The binder covered a mixed surface on a SWIM-type domain-containing protein from Halobacteria: a hydrophobic helical patch, several arginines, and loops offering acidic side chains and exposed backbone. It was an 84-residue minibinder whose first helix made most of the contacts, joined by a loop and two more helices. All structures and binding changes described here were computational predictions, not experimental observations.

Target sequence: MPSVTPLDFAAKRDSESASWTRADPEAALIERLSWDTWLVTLPDSDDVHEVSLHRDHGALNGECKVRETGEQCPARKYRDADEPCAHLCTIRKALVFNDEADDGTTIEVFERDDVEVAAADAHIEDAMADGGVRQ

Starting binder sequence: SRRRLLNRLRNVLDYFLEEYGGYSHEEFSREELMKMVESLEENLDEFIERIMMRMGKEKAERFKGEIKRLIREFKELMEKEEAQ

Predicted complex (target, then binder):
Amino acid sequence: MPSVTPLDFAAKRDSESASWTRADPEAALIERLSWDTWLVTLPDSDDVHEVSLHRDHGALNGECKVRETGEQCPARKYRDADEPCAHLCTIRKALVFNDEADDGTTIEVFERDDVEVAAADAHIEDAMADGGVRQ
Amino acid sequence: SRRRLLNRLRNVLDYFLEEYGGYSHEEFSREELMKMVESLEENLDEFIERIMMRMGKEKAERFKGEIKRLIREFKELMEKEEAQ
Repeated sequence: MPSVTPLDFAAKRDSESASWTRADPEAALIERLSWDTWLVTLPDSDDVHEVSLHRDHGALNGECKVRETGEQCPARKYRDADEPCAHLCTIRKALVFNDEADDGTTIEVFERDDVEVAAADAHIEDAMADGGVRQ
Repeated sequence: SRRRLLNRLRNVLDYFLEEYGGYSHEEFSREELMKMVESLEENLDEFIERIMMRMGKEKAERFKGEIKRLIREFKELMEKEEAQ
């Protein structure tokens, strides 16, 4: 199984990489798809990318795929696993400044375990509301 | 909520650490969080000046306000948890 390698956004920022400097959340189109996934379109491209970003025990893990084809983002395809593309850097910048996606939702990154626990707790509460009297 | 507060705080602390040449891919302990929040609070003006140079004054001032709110809420949370 391939291991998940945390994304090193700091390296891209410190080197003033094009991936970091071209990332502009205010110029990009960002729409939320799920708790850890957004559709990102950069201002100089017609391509829509599906970008995921979440924490796993503190580490920022993510992926970027071309929405239409499902293939990995060309900017990452021949790079090291820890190198974010401009789409990922766009989300990274947006979450720091609490920016809103174009659908009005706040861009936030969550710990994966917290989402799973919250979902389980909600299910347990529903079950207890229905079944607690009968049990 | 506690988790939303800590999650938002973590995102800010990550950026703060990265601005000064550090970073971590690990969870922070309660003690580590308290120390980093203290460091952020002590260095807030300098940190905001760096952000202003990169992101502009309006965004930097909004961010400063948000950080102050997060720090206040974190301190309240820690005091509440110490009393338990």

Each round applied mutations to the parent, meaning the best binder so far.

## Round 1: Lys59Asn

Lys59, in the binder's third helix, formed salt bridges with target Glu26 and Asp99 and lay against Phe97. Substituting asparagine left predicted affinity about the same, and the parent stayed. The shorter side chain only grazed target Glu26 and Phe97, suggesting that those bridges contributed little.

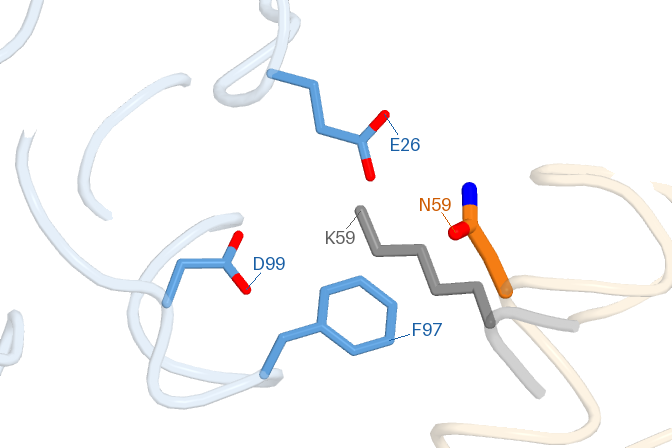
Lys59Asn, with the old side chain in gray, the new one in orange, and target Glu26, Phe97 and Asp99 in blue. The close-ups each come from a single predicted structure, whose polar contacts are dashed; a bond that most other predictions lack is treated as absent in the text.

## Round 2: Arg3Ile/Tyr23Phe/Glu26Phe

Binder Arg3, in the first helix, paired with target Asp114. In the binder's loop, Tyr23 brushed target Asp8, and binder Glu26 brushed target His57 and Gly58. The combination was computed to be neutral and was set aside. Ile3 rested on target Asp114 and Val117, perhaps offsetting the lost salt bridge, while neither phenylalanine found substantial contact.

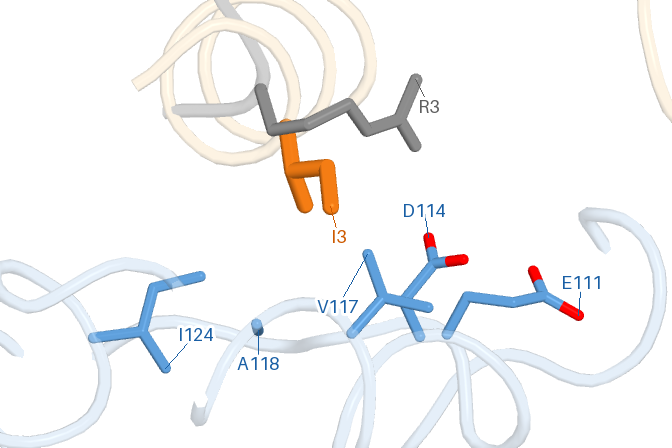
Arg3Ile near target Asp114 and Val117.

## Round 3: Arg4Lys

Arg4, in the binder's first helix, made a salt bridge with target Glu108. Lysine was expected to make little difference to affinity, so the parent remained. It preserved the charge and the bridge, a likely explanation, although binder Lys59 lost its pairing with target Asp99.

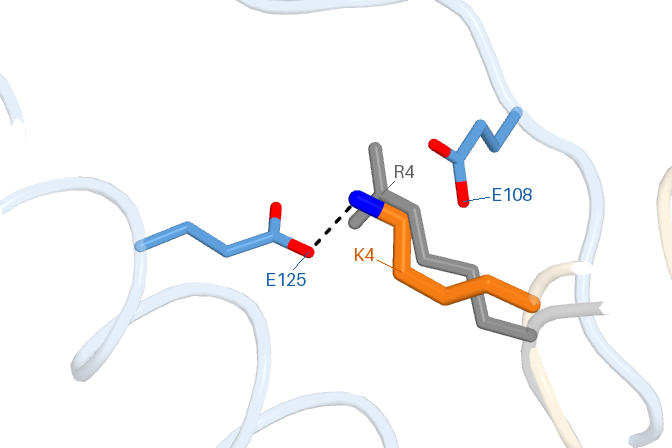
Arg4Lys with target Glu108 and Glu125.

## Round 4: Glu18Gln

Farther along that helix, binder Glu18 touched target Ala10, made a backbone hydrogen bond to Arg13 and paired with Arg92. Glutamine was computed to be unfavorable and was dropped. The variant could not be placed reliably on the target. Because glutamine is similar in size but neutral, the negative charge probably mattered beside these arginines.

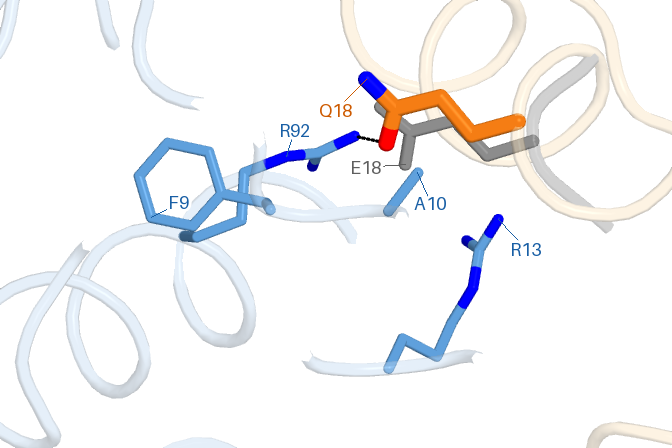
Glu18Gln with target Ala10, Arg13 and Arg92.

## Round 5: Arg4Tyr/Glu26Asn/Ile51Val

Binder Arg4 paired with target Glu108, binder Glu26 skimmed target His57 and Gly58, and Ile51, in the binder's second helix, leaned on target Phe97. Together, the mutations were expected to enhance affinity greatly, and this variant became the parent.

Tyr4 lay against target Glu108, Asn26 remained peripheral, and Val51 scarcely reached target Phe97. Binder Tyr15 also gained contact with target Arg13. The broad ring at position 4 may have suited this surface better than a flexible cation, but no mutation was tested alone.

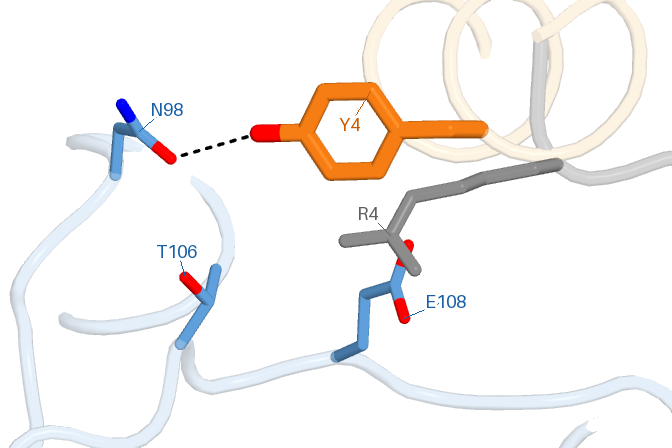
Arg4Tyr beside target Asn98, Thr106 and Glu108.

## Round 6: Asn11Asp/Ile67Val

Binder Asn11, midway along the first helix, hydrogen-bonded to target Arg55 and touched Leu95, while binder Ile67, in the third helix, had no persistent target contact. The pair was computed to be favorable and was carried forward. Asp11 formed a salt bridge with target Arg55, and binder Asn7 gained a hydrogen bond to target Glu108. The new charge pairing was the likelier cause, though Val67 may have contributed.

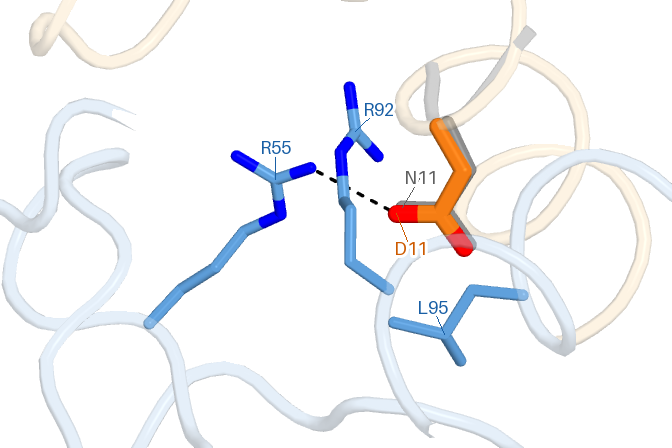
Asn11Asp with target Arg55, Arg92 and Leu95.

## Round 7: Arg3Lys

In this parent, binder Arg3 paired with target Glu108 and rested on Phe110. Lysine was expected to reduce affinity and was not kept. It turned to target Asp114 instead, while binder Glu18 gained a bridge to target Arg13. Arginine's flat guanidinium group may have better suited the neighboring acid and ring, contacts it had not yet made in round 2.

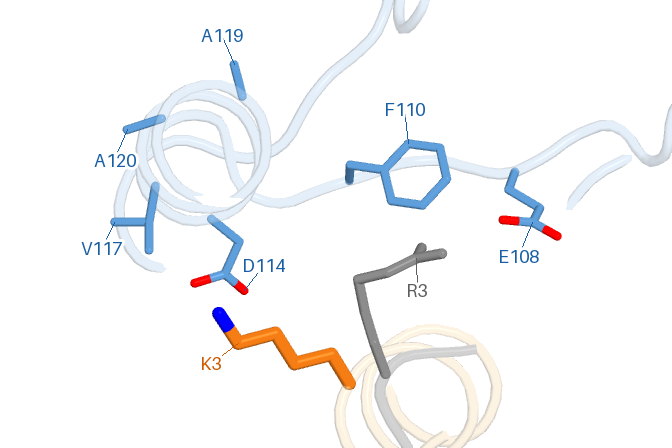
Arg3Lys with target Glu108, Phe110 and Asp114.

## Round 8: His25Gly

His25, in the binder's loop, sat against target Pro6 and Ala59 and shared a backbone-to-backbone hydrogen bond with Ala59. Removing its side chain was computed to be favorable, giving a new parent. Gly25 kept only the hydrogen bond. No added contact explained the gain, but glycine's flexibility may have let the loop make that bond with less strain.

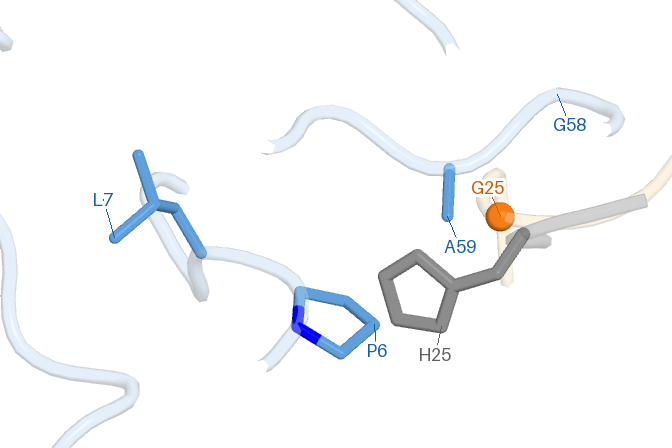
His25Gly beside target Pro6 and Ala59.

## Round 9: Met55Glu

Met55, in the binder's second helix, contacted target Phe97. Glutamate was expected to enhance affinity and joined the parent. It still touched the ring and added a salt bridge to target Lys93, apparently satisfying both a nonpolar and a charged neighbor. Elsewhere, binder Tyr15 left target Phe97, and binder Glu18 lost its backbone hydrogen bond to target Arg13.

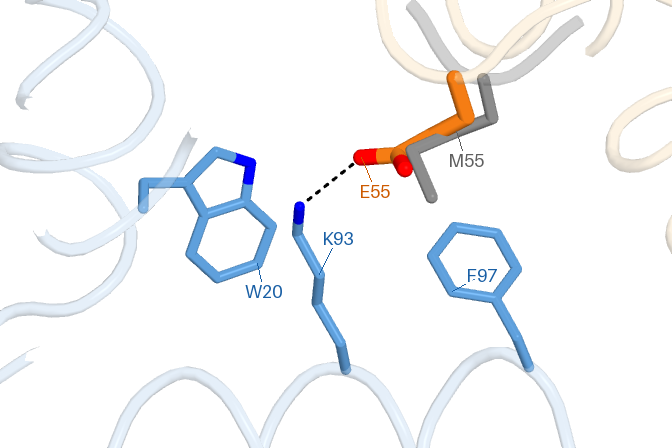
Met55Glu with target Trp20, Lys93 and Phe97.

## Round 10: Asp14Tyr/Gly25Phe

Binder Asp14 paired with target Arg55, and binder Gly25 bonded to the backbone of target Ala59. The double mutation was computed to be strongly unfavorable and was discarded. Tyr14 touched target Arg55 without a salt bridge, Phe25 lost the backbone bond, and binder Arg10 lost its hydrogen bond to target Gly58. Lost charge pairing, a displaced loop, or both probably outweighed new contacts with target Phe97 and Trp20.

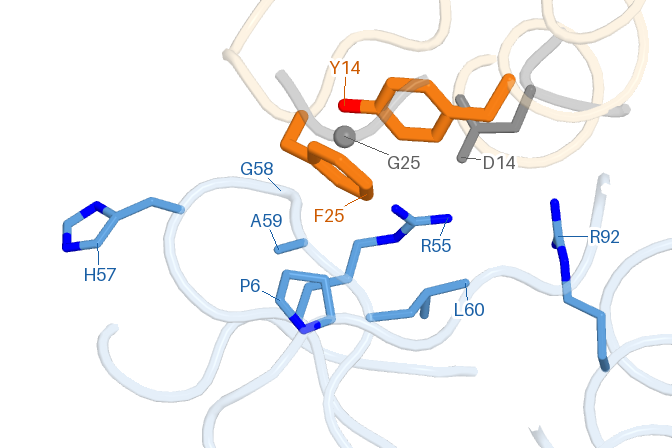
Asp14Tyr/Gly25Phe with target Arg55, His57, Gly58 and Ala59.

## Round 11: Tyr4Phe

Binder Tyr4 lay across target Thr106 and Glu108. Removing its hydroxyl was computed to be neutral, so tyrosine stayed. Phenylalanine made the same contacts, implying that the ring was sufficient.

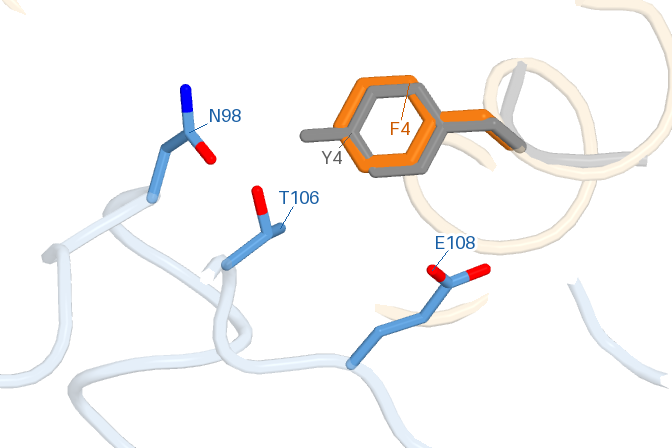
Tyr4Phe beside target Asn98, Thr106 and Glu108.

## Round 12: Tyr4Phe/Glu18Phe/Glu27Gln

Binder Tyr4 touched target Thr106 and Glu108, binder Glu18 bridged target Arg13 and Arg92, and binder Glu27 met target His57 near the like-charged Glu111. This set was expected to reduce affinity sharply, and the parent stood.

Phe4 shifted to target Phe110 and Gln27 stayed on target His57, but Phe18 had no lasting contact. Binder Glu19 and Arg54 also lost polar interactions with target Arg13. Given rounds 4 and 11, losing the acid at position 18 was the leading suspect.

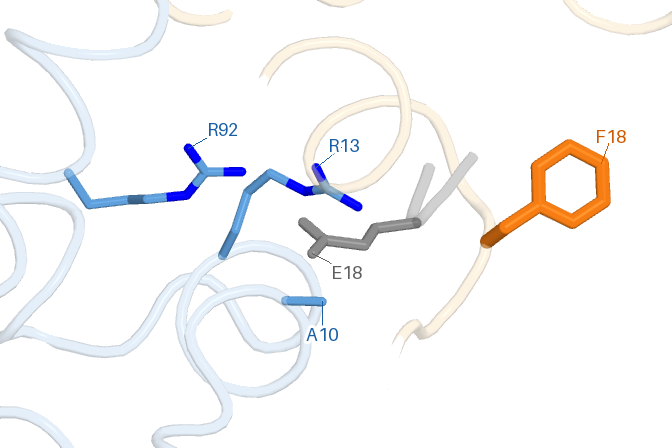
Glu18Phe with target Ala10, Arg13 and Arg92.

## Round 13: Asn7Arg

Asn7, in the binder's first helix, hydrogen-bonded to target Glu108. With arginine, expected affinity was essentially unchanged, and the parent was retained. Arg7 formed salt bridges with target Glu108, Asp114 and Glu116 and touched Phe110. The cost of desolvating and ordering these flexible groups may have cancelled their attraction.

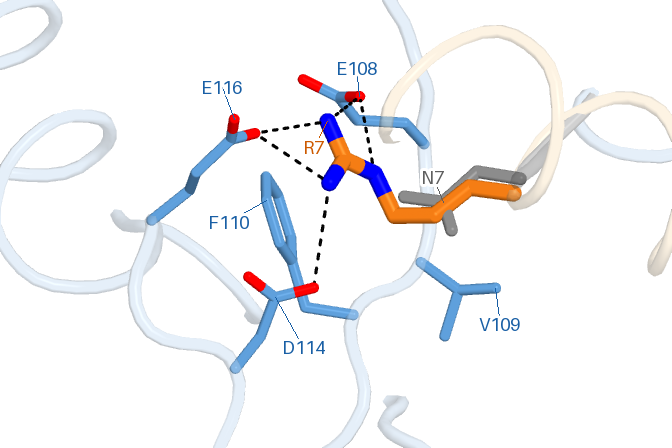
Asn7Arg with target Glu108, Phe110, Asp114 and Glu116.

## Round 14: Asp11Arg/Asp14Thr/Glu66Asp

Binder Asp11 and Asp14 both paired with target Arg55, while Glu66, in the binder's third helix, hydrogen-bonded to target Asn98. Computed to be highly unfavorable, the combination was rejected. No dependable binding geometry emerged. Removing both acids and placing a positive charge beside target Arg55 was a plausible cause, though the individual effects were not separated.

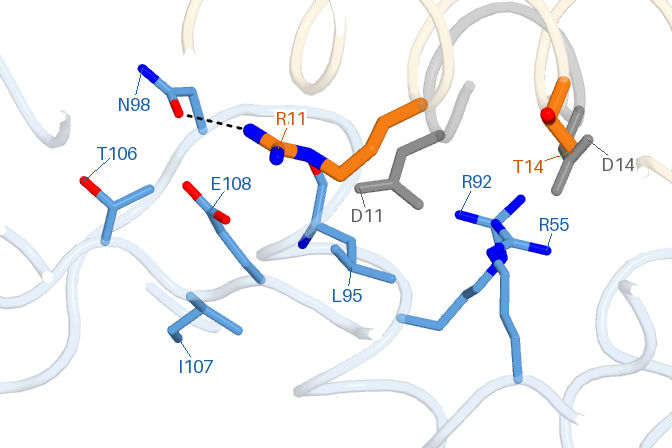
Asp11Arg/Asp14Thr with target Arg55, Arg92 and Leu95.

## Round 15: Val12Ala/Glu19Arg

In the first helix, binder Val12 lightly touched target Val96, and binder Glu19 paired with target Arg13. The mutations were expected to reduce affinity greatly and were not adopted. The variant's placement was uncertain. Arg19 may have repelled target Arg13, and the smaller Ala12 could also have loosened the binder's own packing.

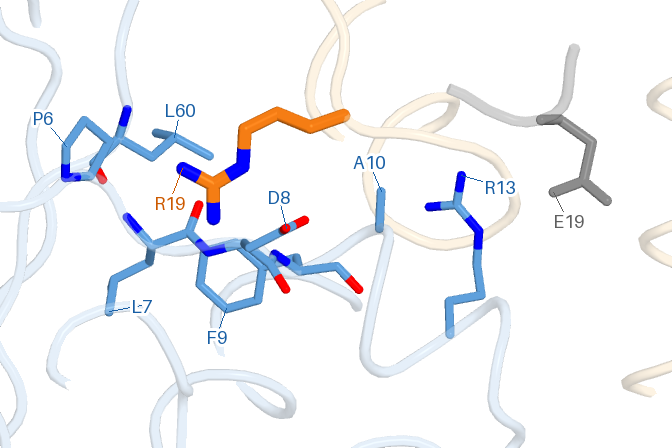
Glu19Arg near target Phe9, Ala10 and Arg13, with the variant overlaid on the parent's pose.

## Round 16: Asn7Tyr

Binder Asn7 lay against target Glu108 and hydrogen-bonded to it. Tyrosine was computed to be unfavorable, leaving the parent in place. Tyr7 rested on target Phe110 and hydrogen-bonded to Asp114. Both asparagine and arginine had engaged target Glu108, so losing that partner may explain the difference.

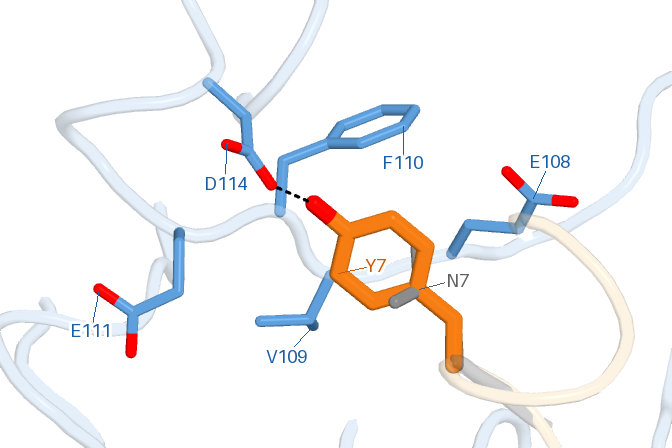
Asn7Tyr with target Glu108, Phe110 and Asp114.

## What this target wants from a binder

The best design came from round 9 and carried Arg4Tyr/Asn11Asp/His25Gly/Glu26Asn/Ile51Val/Met55Glu/Ile67Val. Together, these mutations were expected to enhance affinity greatly over the start.

Final binder sequence: SRRYLLNRLRDVLDYFLEEYGGYSGNEFSREELMKMVESLEENLDEFIERVMMREGKEKAERFKGEVKRLIREFKELMEKEEAQ

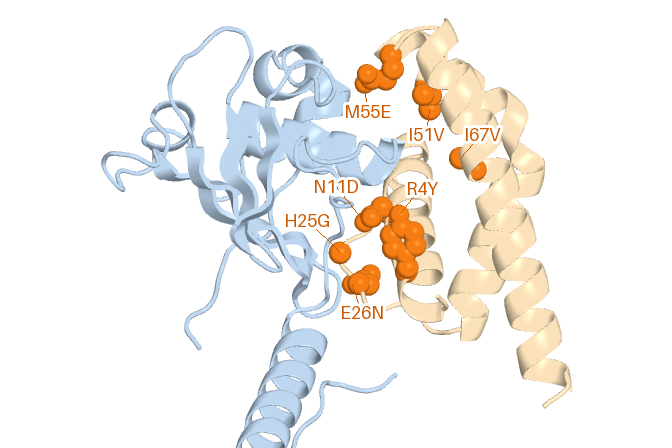
The final complex, with the target in pale blue, the binder in pale orange, and side chains that differ from the start as orange spheres.

The predictions favored acidic side chains along the binder's first helix: Asp11 and Asp14 facing target Arg55, and binder Glu18 and Glu19 facing the region of target Arg13 and Arg92. Around target Glu108, they favored arginine at binder position 3, an aromatic ring at 4, and asparagine or arginine at 7.

Binder Tyr15 and Phe63, never mutated, covered the hydrophobic patch of target Trp20, Val96 and Phe97. At its edge, the predictions preferred glutamate at binder position 55, reaching target Lys93. In the loop, they preferred glycine at 25, bonded to the backbone of target Ala59.

The predictions disfavored variants that replaced the first helix's acids with neutral or positive residues, or drew positions 3 and 7 away from target Glu108. Bulk at position 25 was also suspect, and extra salt bridges alone did not guarantee a computed gain.